Researcher: What is the target, and where is the site?

Modeller: It is the DNA-binding-domain protein of a methylated-DNA-[protein]-cysteine S-methyltransferase, from Verrucomicrobiota. The site spans helices and loops. Structures and binding changes here are all computed, with nothing measured in the lab.

Researcher: The target sequence is: MAKAPSKAFTRIRAEVIRLVGLIPEGKFTTYGSIAVHMNVVARHVATVMSHLTLEESKALPWHRVVSADARISPNMNPETAKKQRRRLKAEGMKINAEGYIQNTDEHFHVVGPRREIRWSEVKDEA

Our starting binder, a nanobody, is: QVQLVESGGGLVQPGRSLRLSCAASGYTLSNKNVAWYRQAPGKQRELVASILSTGGTIYADSVKGRFTISRDNGKNTVYLQMNSLKPEDTAVYYCNVGDTDYWGQGTQVTVSS

Computed backbone of the complex, before any changes:
Amino acid sequence: MAKAPSKAFTRIRAEVIRLVGLIPEGKFTTYGSIAVHMNVVARHVATVMSHLTLEESKALPWHRVVSADARISPNMNPETAKKQRRRLKAEGMKINAEGYIQNTDEHFHVVGPRREIRWSEVKDEA
Amino acid sequence: QVQLVESGGGLVQPGRSLRLSCAASGYTLSNKNVAWYRQAPGKQRELVASILSTGGTIYADSVKGRFTISRDNGKNTVYLQMNSLKPEDTAVYYCNVGDTDYWGQGTQVTVSS
């Protein structure tokens, strides 16, 4: 029998999706900045982003989330990375051959606004 | 093993300046994203500034024009120059290597009249 996601993970997932949905066109943020905002580890954010449903992927600007160095992740599936590059460029961002976004201060999105999350209900899962 | 050590915090009056340092051992910062975050009591940790491996910078709107992030690769150190300090800048300041669990232990900055 498949186990249901923990209550804590469900809340993390929902908040990641909400925050990603707030990233404006022409802006990006990073997995790490979302994670710091939420007081979780970047891997949790990456896990949510890698498991978006098809409907969520169509609705969310997932392409606006990149690695900390303002870089399309070199560990990403190559076809997904090509899609991300194309979408970011279509939104006016210049990206060099190694996947780094240029003029980052002009394109960075400060994550927020904050939603109150009761982290006392979030258990550490080693 | 990786250590990040923040220093340079203190108690200062509004309008004054401080320079924070994030020094690394066991890890080379020159080709990394290094960020300064801050956390005031009862508030979430927030990004202050980042310096990217490319030399690009990112600043929170609340600090643009007042804070400057820079890097000295010879000293394996990243700096945050904080000018025109305000009481709202009061927080513990942490450095972090982006997308990693590498954090310093923090340095307290208190801006009080």

Numbering is sequential along each chain, not by an antibody scheme. Each candidate mutates the incumbent, the best binder so far. Binder Asp99, in CDR3, hydrogen-bonds to the backbone of target Gly32 and Ala68. Where does Asp99Val stand?

Modeller: Behind the starting design in predicted binding, with no reliable pose. Valine cannot make those bonds, which may explain it.

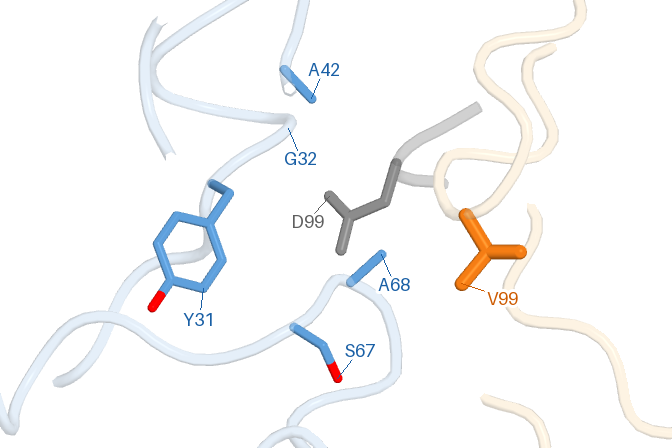
Asp99Val overlaid on the earlier pose near target Gly32 and Ala68, with the old side chain gray, the new orange and the target blue. Throughout, dashed lines are the polar contacts of just the one model drawn; the text goes by what most predictions agree on, which may be fewer bonds.

Researcher: In CDR3, Gly98 grazes target Ala68 and Asp101 has no stable partner. How does Gly98Asn + Asp101Arg stack up?

Modeller: Ahead in the prediction, so it becomes the incumbent. The pose shifts: Arg101 lies against target Val40 and Val41, while Asn98 has no lasting contact. Arginine's long hydrocarbon stem may suit those valines, but neither mutation is isolated.

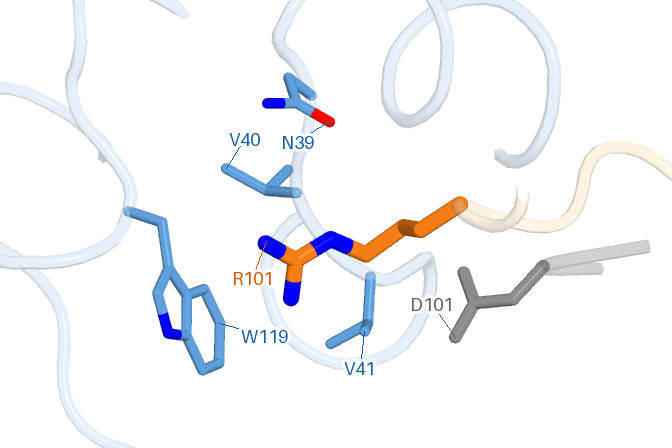
Asp101Arg by target Val40 and Val41, with the old binder overlaid on the new pose.

Researcher: Ile58, in CDR2, rests on target Thr104 and Phe108. Does binding survive Ile58Glu intact?

Modeller: No, predicted binding weakens sharply and the pose becomes uncertain. A charge probably fits poorly against that aromatic patch.

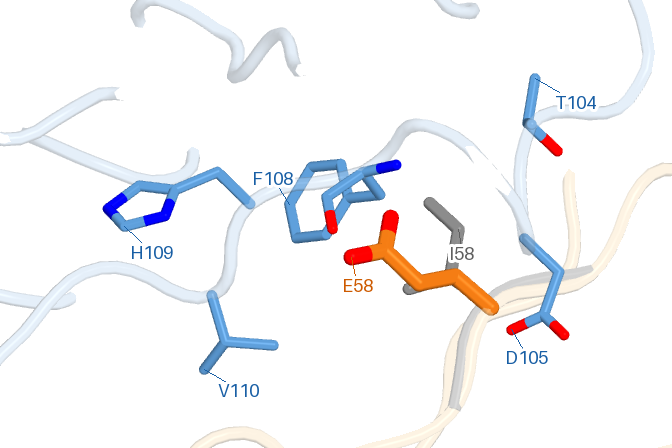
Ile58Glu overlaid near target Thr104 and Phe108.

Researcher: Also in CDR2, Thr54 touches target Tyr100, and Tyr59's backbone bonds to target Asp105. Would Thr54Ala + Tyr59Glu help or hurt?

Modeller: Hurt badly, the model says, leaving no dependable pose. Alanine offers less packing surface and glutamate could repel Asp105; either might be responsible.

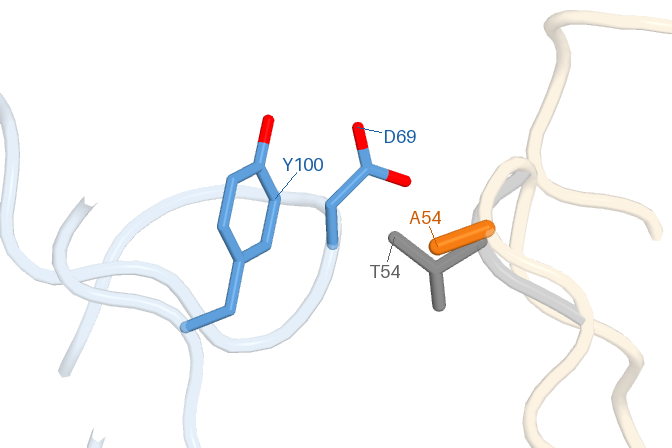
Thr54Ala overlaid near target Asp69 and Tyr100.

Researcher: Thr57, in CDR2, makes backbone bonds with target Thr104 and Asp105, and Arg101 covers target Val40 and Val41. Is the binder worse after Thr57Ser + Arg101Ile?

Modeller: Yes, it is predicted to bind far worse, with no settled pose. Serine could keep the backbone bonds, so isoleucine's shorter reach is a suspect, though an unconfirmed one.

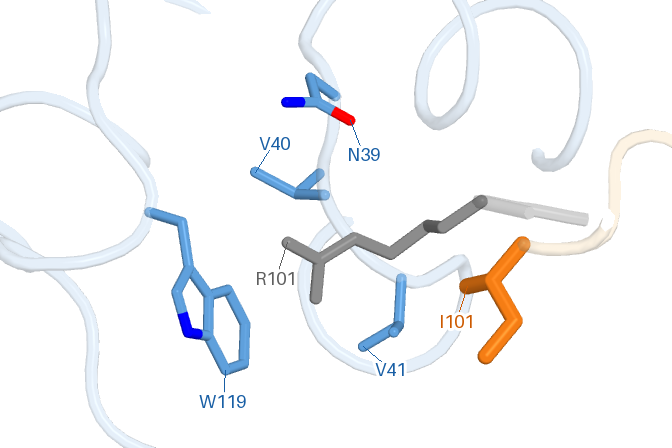
Arg101Ile overlaid near target Val40 and Val41.

Researcher: Thr100, in CDR3, only brushes target Val36. Would you keep Thr100Val or drop it?

Modeller: Either way; predicted binding hardly shifts, so the incumbent stays. Valine has no regular partner, and the position seems to contribute little in this pose.

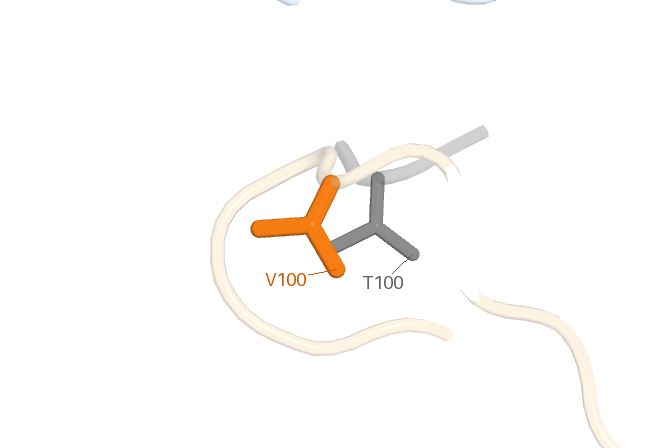
Thr100Val, with no target residue close enough to draw.

Researcher: Asn33, in CDR1, hydrogen-bonds to target Asp69. Where does Asn33Glu stand?

Modeller: Ahead in predicted binding, and it takes over as incumbent. Glu33 bonds to Asp69's backbone, despite the neighbouring like charges. Binder Asn98 gains packing against target Val36, and Thr100 against Val36 and Asn39, while Asp99 and Arg101 lose some. That resettling of CDR3 may outweigh the repulsion.

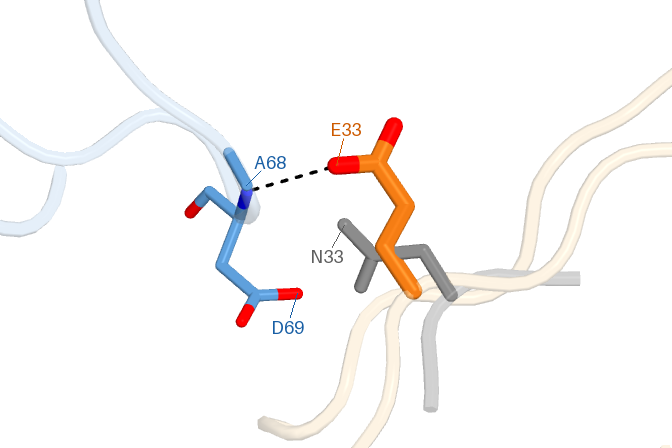
Asn33Glu beside target Ala68 and Asp69.

Researcher: Leu52, in CDR2, sits against target Asp69 and Thr104, while Asp99 now just skims target Val36. How does Leu52Arg + Asp99Leu stack up?

Modeller: Far behind in the prediction, without a trustworthy pose. Arginine may crowd leucine's space, but losing Asp99 was unfavorable earlier too.

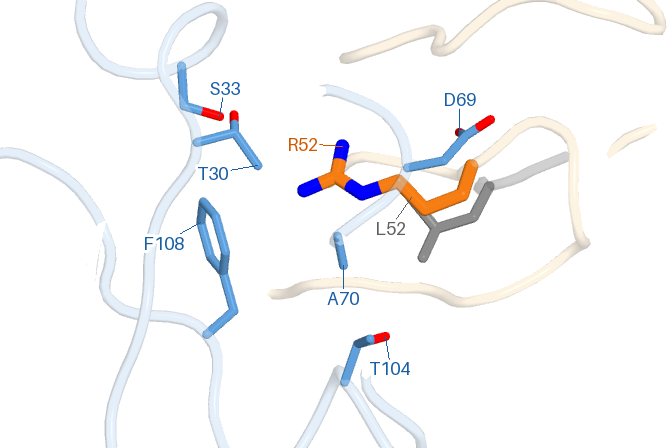
Leu52Arg near target Asp69, Thr104 and Phe108.

Researcher: Asn98 now nestles against target Gly32 and Val36. Does binding survive Asn98Val intact?

Modeller: No, it is expected to weaken. The pose moves, Val98 meets target Ala68 instead, and binder Thr100 loses its packing on target Val36 and Asn39 and its bond to Val40. Asparagine may help position the loop.

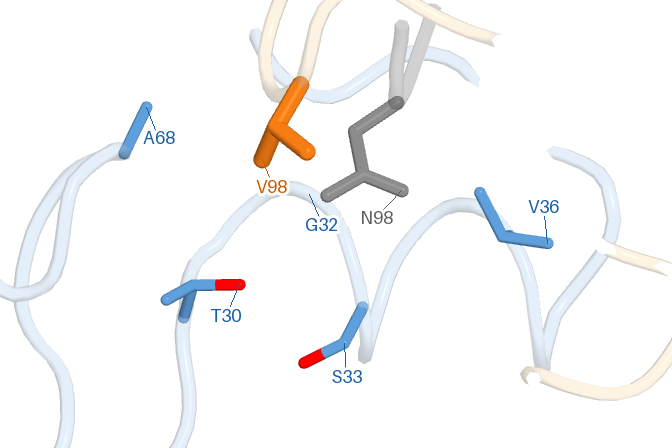
Asn98Val near target Gly32, Val36 and Ala68.

Researcher: Ile58 contacts target Thr104 and Phe108. Thr100 lies against target Val36, Asn39 and Val40, bonding to Val40's backbone. Would Ile58Leu + Thr100Leu help or hurt?

Modeller: Hurt greatly, as modelled, and no clear pose emerges. Both positions lose their beta-branched shape and Thr100 its hydroxyl, so hydrophobicity alone seems insufficient for at least one.

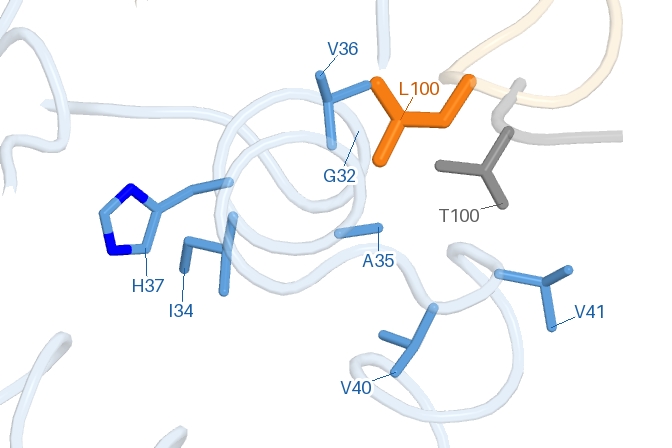
Thr100Leu overlaid near target Val36 and Val40.

Researcher: Ser53, in CDR2, bonds to target Asp69 through both backbone and side chain. Is the binder worse after Ser53Ile?

Modeller: Yes, predicted binding is much worse. Isoleucine keeps the backbone bond and presses against Asp69, probably putting greasy bulk where the carboxylate prefers a hydrogen-bond donor.

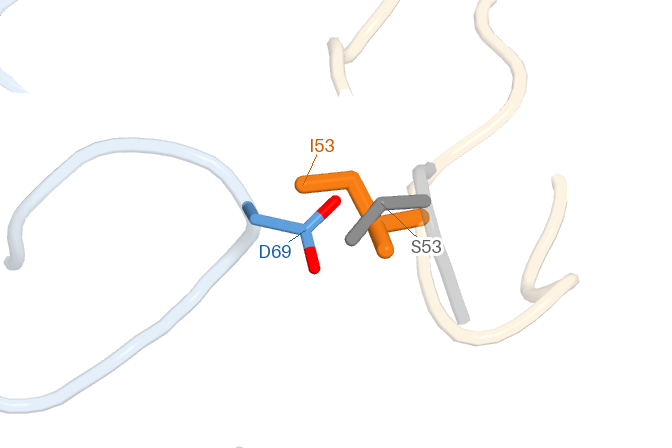
Ser53Ile beside target Asp69.

Researcher: Asn31, in CDR1, has no consistent contact, and Tyr59 holds target Asp105 through its backbone. Would you keep Asn31Asp + Tyr59Arg or drop it?

Modeller: Keep it as the incumbent; predicted binding improves. Arg59 retains that bond and adds a salt bridge to Asp105, whose backbone also gains a bond from binder Lys64. Asp31 has no stable partner, so charge pairing is the likelier cause, though it is not tested alone.

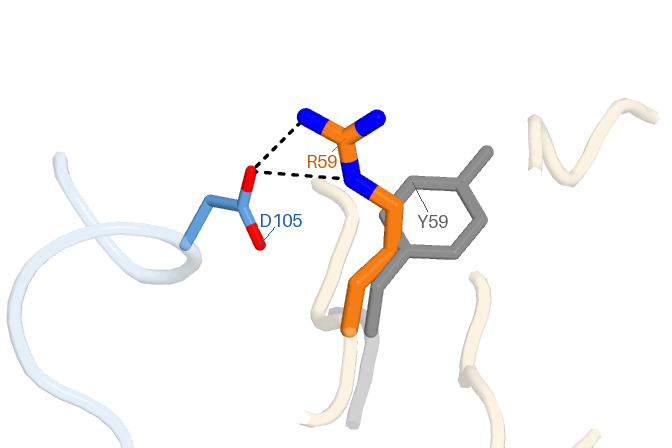
Tyr59Arg beside target Asp105.

Researcher: Leu52 and Ile58 share target Thr104, and reach Asp69 and Phe108 respectively. Where does Leu52Asp + Ile58Thr stand?

Modeller: Far behind, with the predicted pose unresolved. Together they remove hydrophobic surface and put an acid near Asp69, both plausible costs.

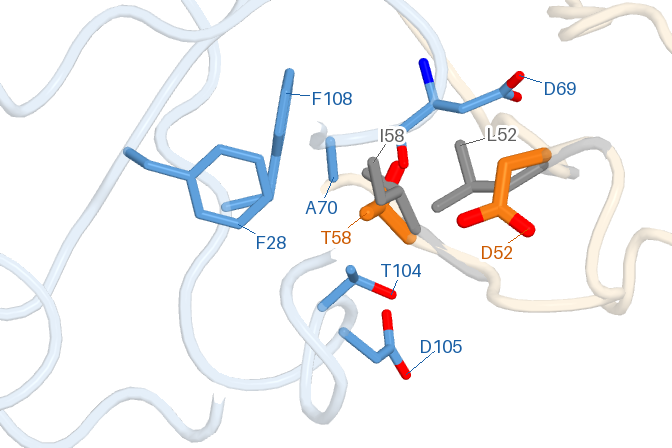
Leu52Asp + Ile58Thr overlaid near target Asp69, Thr104 and Phe108.

Researcher: Back to Ser53 and its two bonds with target Asp69. How does Ser53Asn stack up?

Modeller: Roughly level in the prediction, so serine stays. Asparagine preserves both bonds and adds some packing, its amide apparently standing in for the hydroxyl.

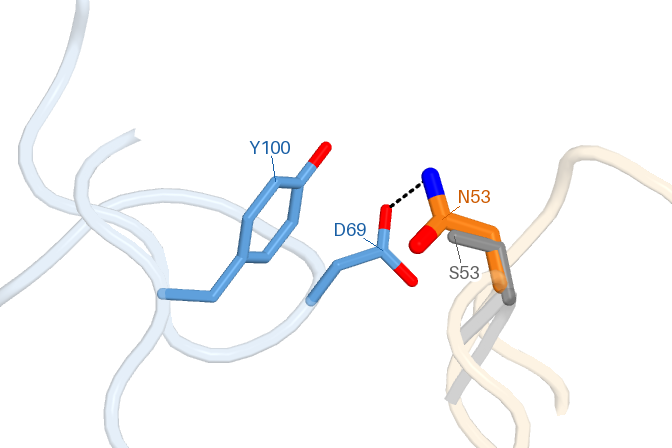
Ser53Asn near target Asp69 and Tyr100.

Researcher: Arg59 pairs with target Asp105, and Thr100 engages target Val36, Asn39 and Val40. Does binding survive Arg59Ser + Thr100Asn intact?

Modeller: No, computed binding falls steeply. Ser59 keeps only the backbone bond, and Asn100 merely grazes its neighbours, losing the bond to Val40. Both losses probably contribute.

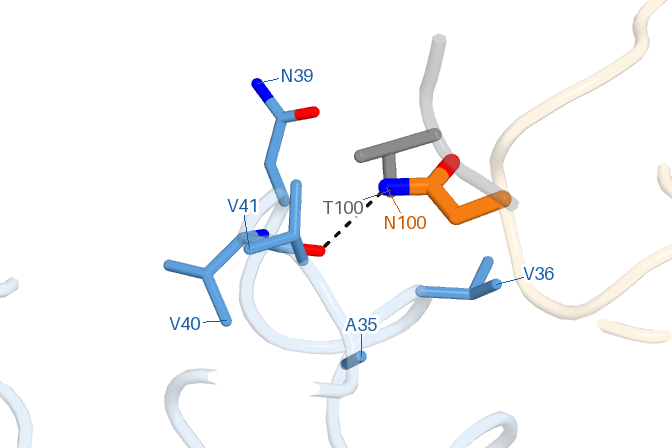
Thr100Asn near target Val36, Asn39 and Val40.

Researcher: With Ser53 bonded to target Asp69 and Asp99 skimming target Val36, would Ser53His + Asp99Val help or hurt?

Modeller: Hurt, by a large predicted margin. His53 keeps both bonds and reaches target Tyr100, and Val99 touches target Gly32, but binder Leu47, Asn98 and Thr100 each lose a contact. Asp99Val was unfavorable alone, so histidine may not be to blame.

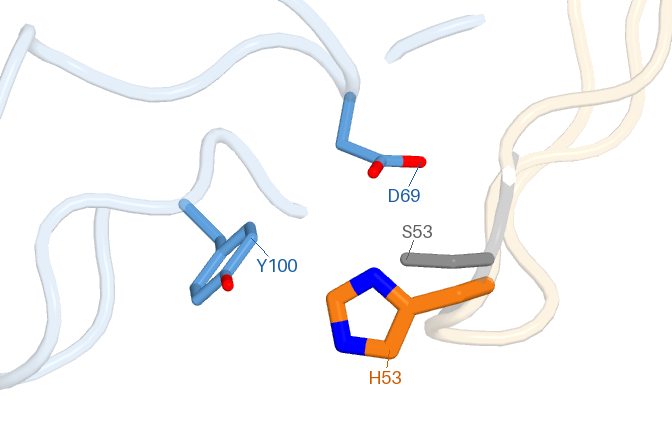
Ser53His near target Asp69 and Tyr100.

Researcher: Is the binder worse after Ser53Ala, which removes the hydroxyl facing target Asp69?

Modeller: Yes, it is predicted to bind worse, though less drastically than with isoleucine. Only the backbone bond remains, suggesting that the side-chain bond matters and that greasy bulk adds a further penalty.

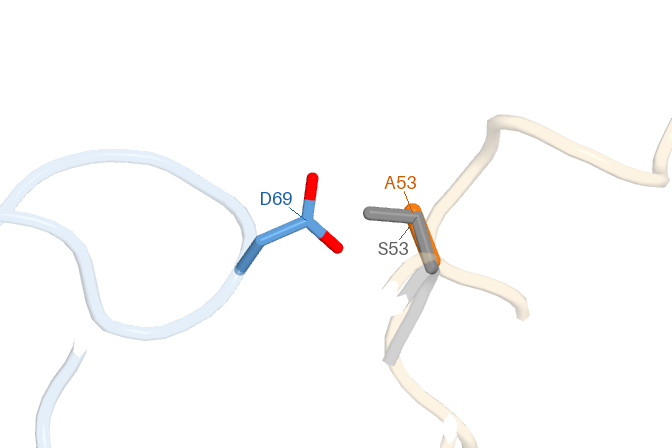
Ser53Ala beside target Asp69.

Researcher: Ile58 rests on target Thr104 and Phe108, and Thr100 bonds to target Val40's backbone. Would you keep Ile58Trp + Thr100Tyr or drop it?

Modeller: Drop it; predicted binding suffers heavily. Trp58 spreads over target Asp105, Phe108 and Val110 but leaves Thr104, and the binder's Tyr100 misses the Val40 bond. Binder Glu33 and Gln44 also lose hydrogen bonds, so the rings may be wedging the surfaces apart.

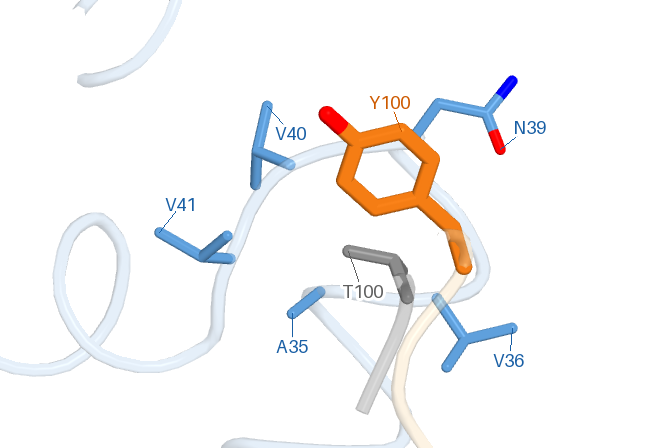
Thr100Tyr near target Asn39 and Val40.

Researcher: Which design comes out best overall?

Modeller: The one carrying Asn31Asp + Asn33Glu + Tyr59Arg + Gly98Asn + Asp101Arg. It is predicted to bind far better than the start, with moderate confidence in the interface.

Its sequence is: QVQLVESGGGLVQPGRSLRLSCAASGYTLSDKEVAWYRQAPGKQRELVASILSTGGTIRADSVKGRFTISRDNGKNTVYLQMNSLKPEDTAVYYCNVNDTRYWGQGTQVTVSS

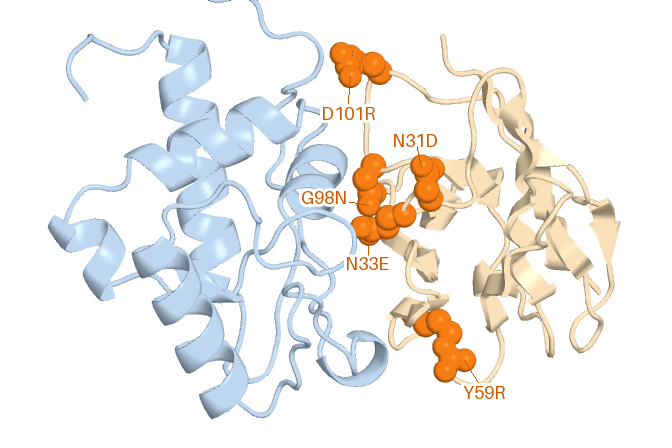
The final complex, with the target pale blue, the binder pale orange and the changed side chains as orange spheres.

Researcher: What does this target want from a binder?

Modeller: In CDR2, the predictions favor hydrophobic Leu52 and Ile58 over target Thr104, with Ile58 also covering Phe108. They favor a small donor, serine or asparagine, at binder position 53 for target Asp69, and apparently arginine at 59 for Asp105. In CDR1, Glu33 is preferred to asparagine despite its charge.

In CDR3, they favor Asn98 against target Gly32 and Val36, Thr100 bonded to Val40's backbone, and Arg101 on Val41. The framework contributes in the model too, with binder Tyr37 and Trp103 on target Val36, Leu47 on Phe108 and Val110, and Gln44 on Arg114.

They disfavor an acid at binder position 58 and nonpolar replacements at 53, 98 and 99. Charges at 52 and large rings at 58 or 100 also look unfavorable, though that evidence comes only from paired mutations.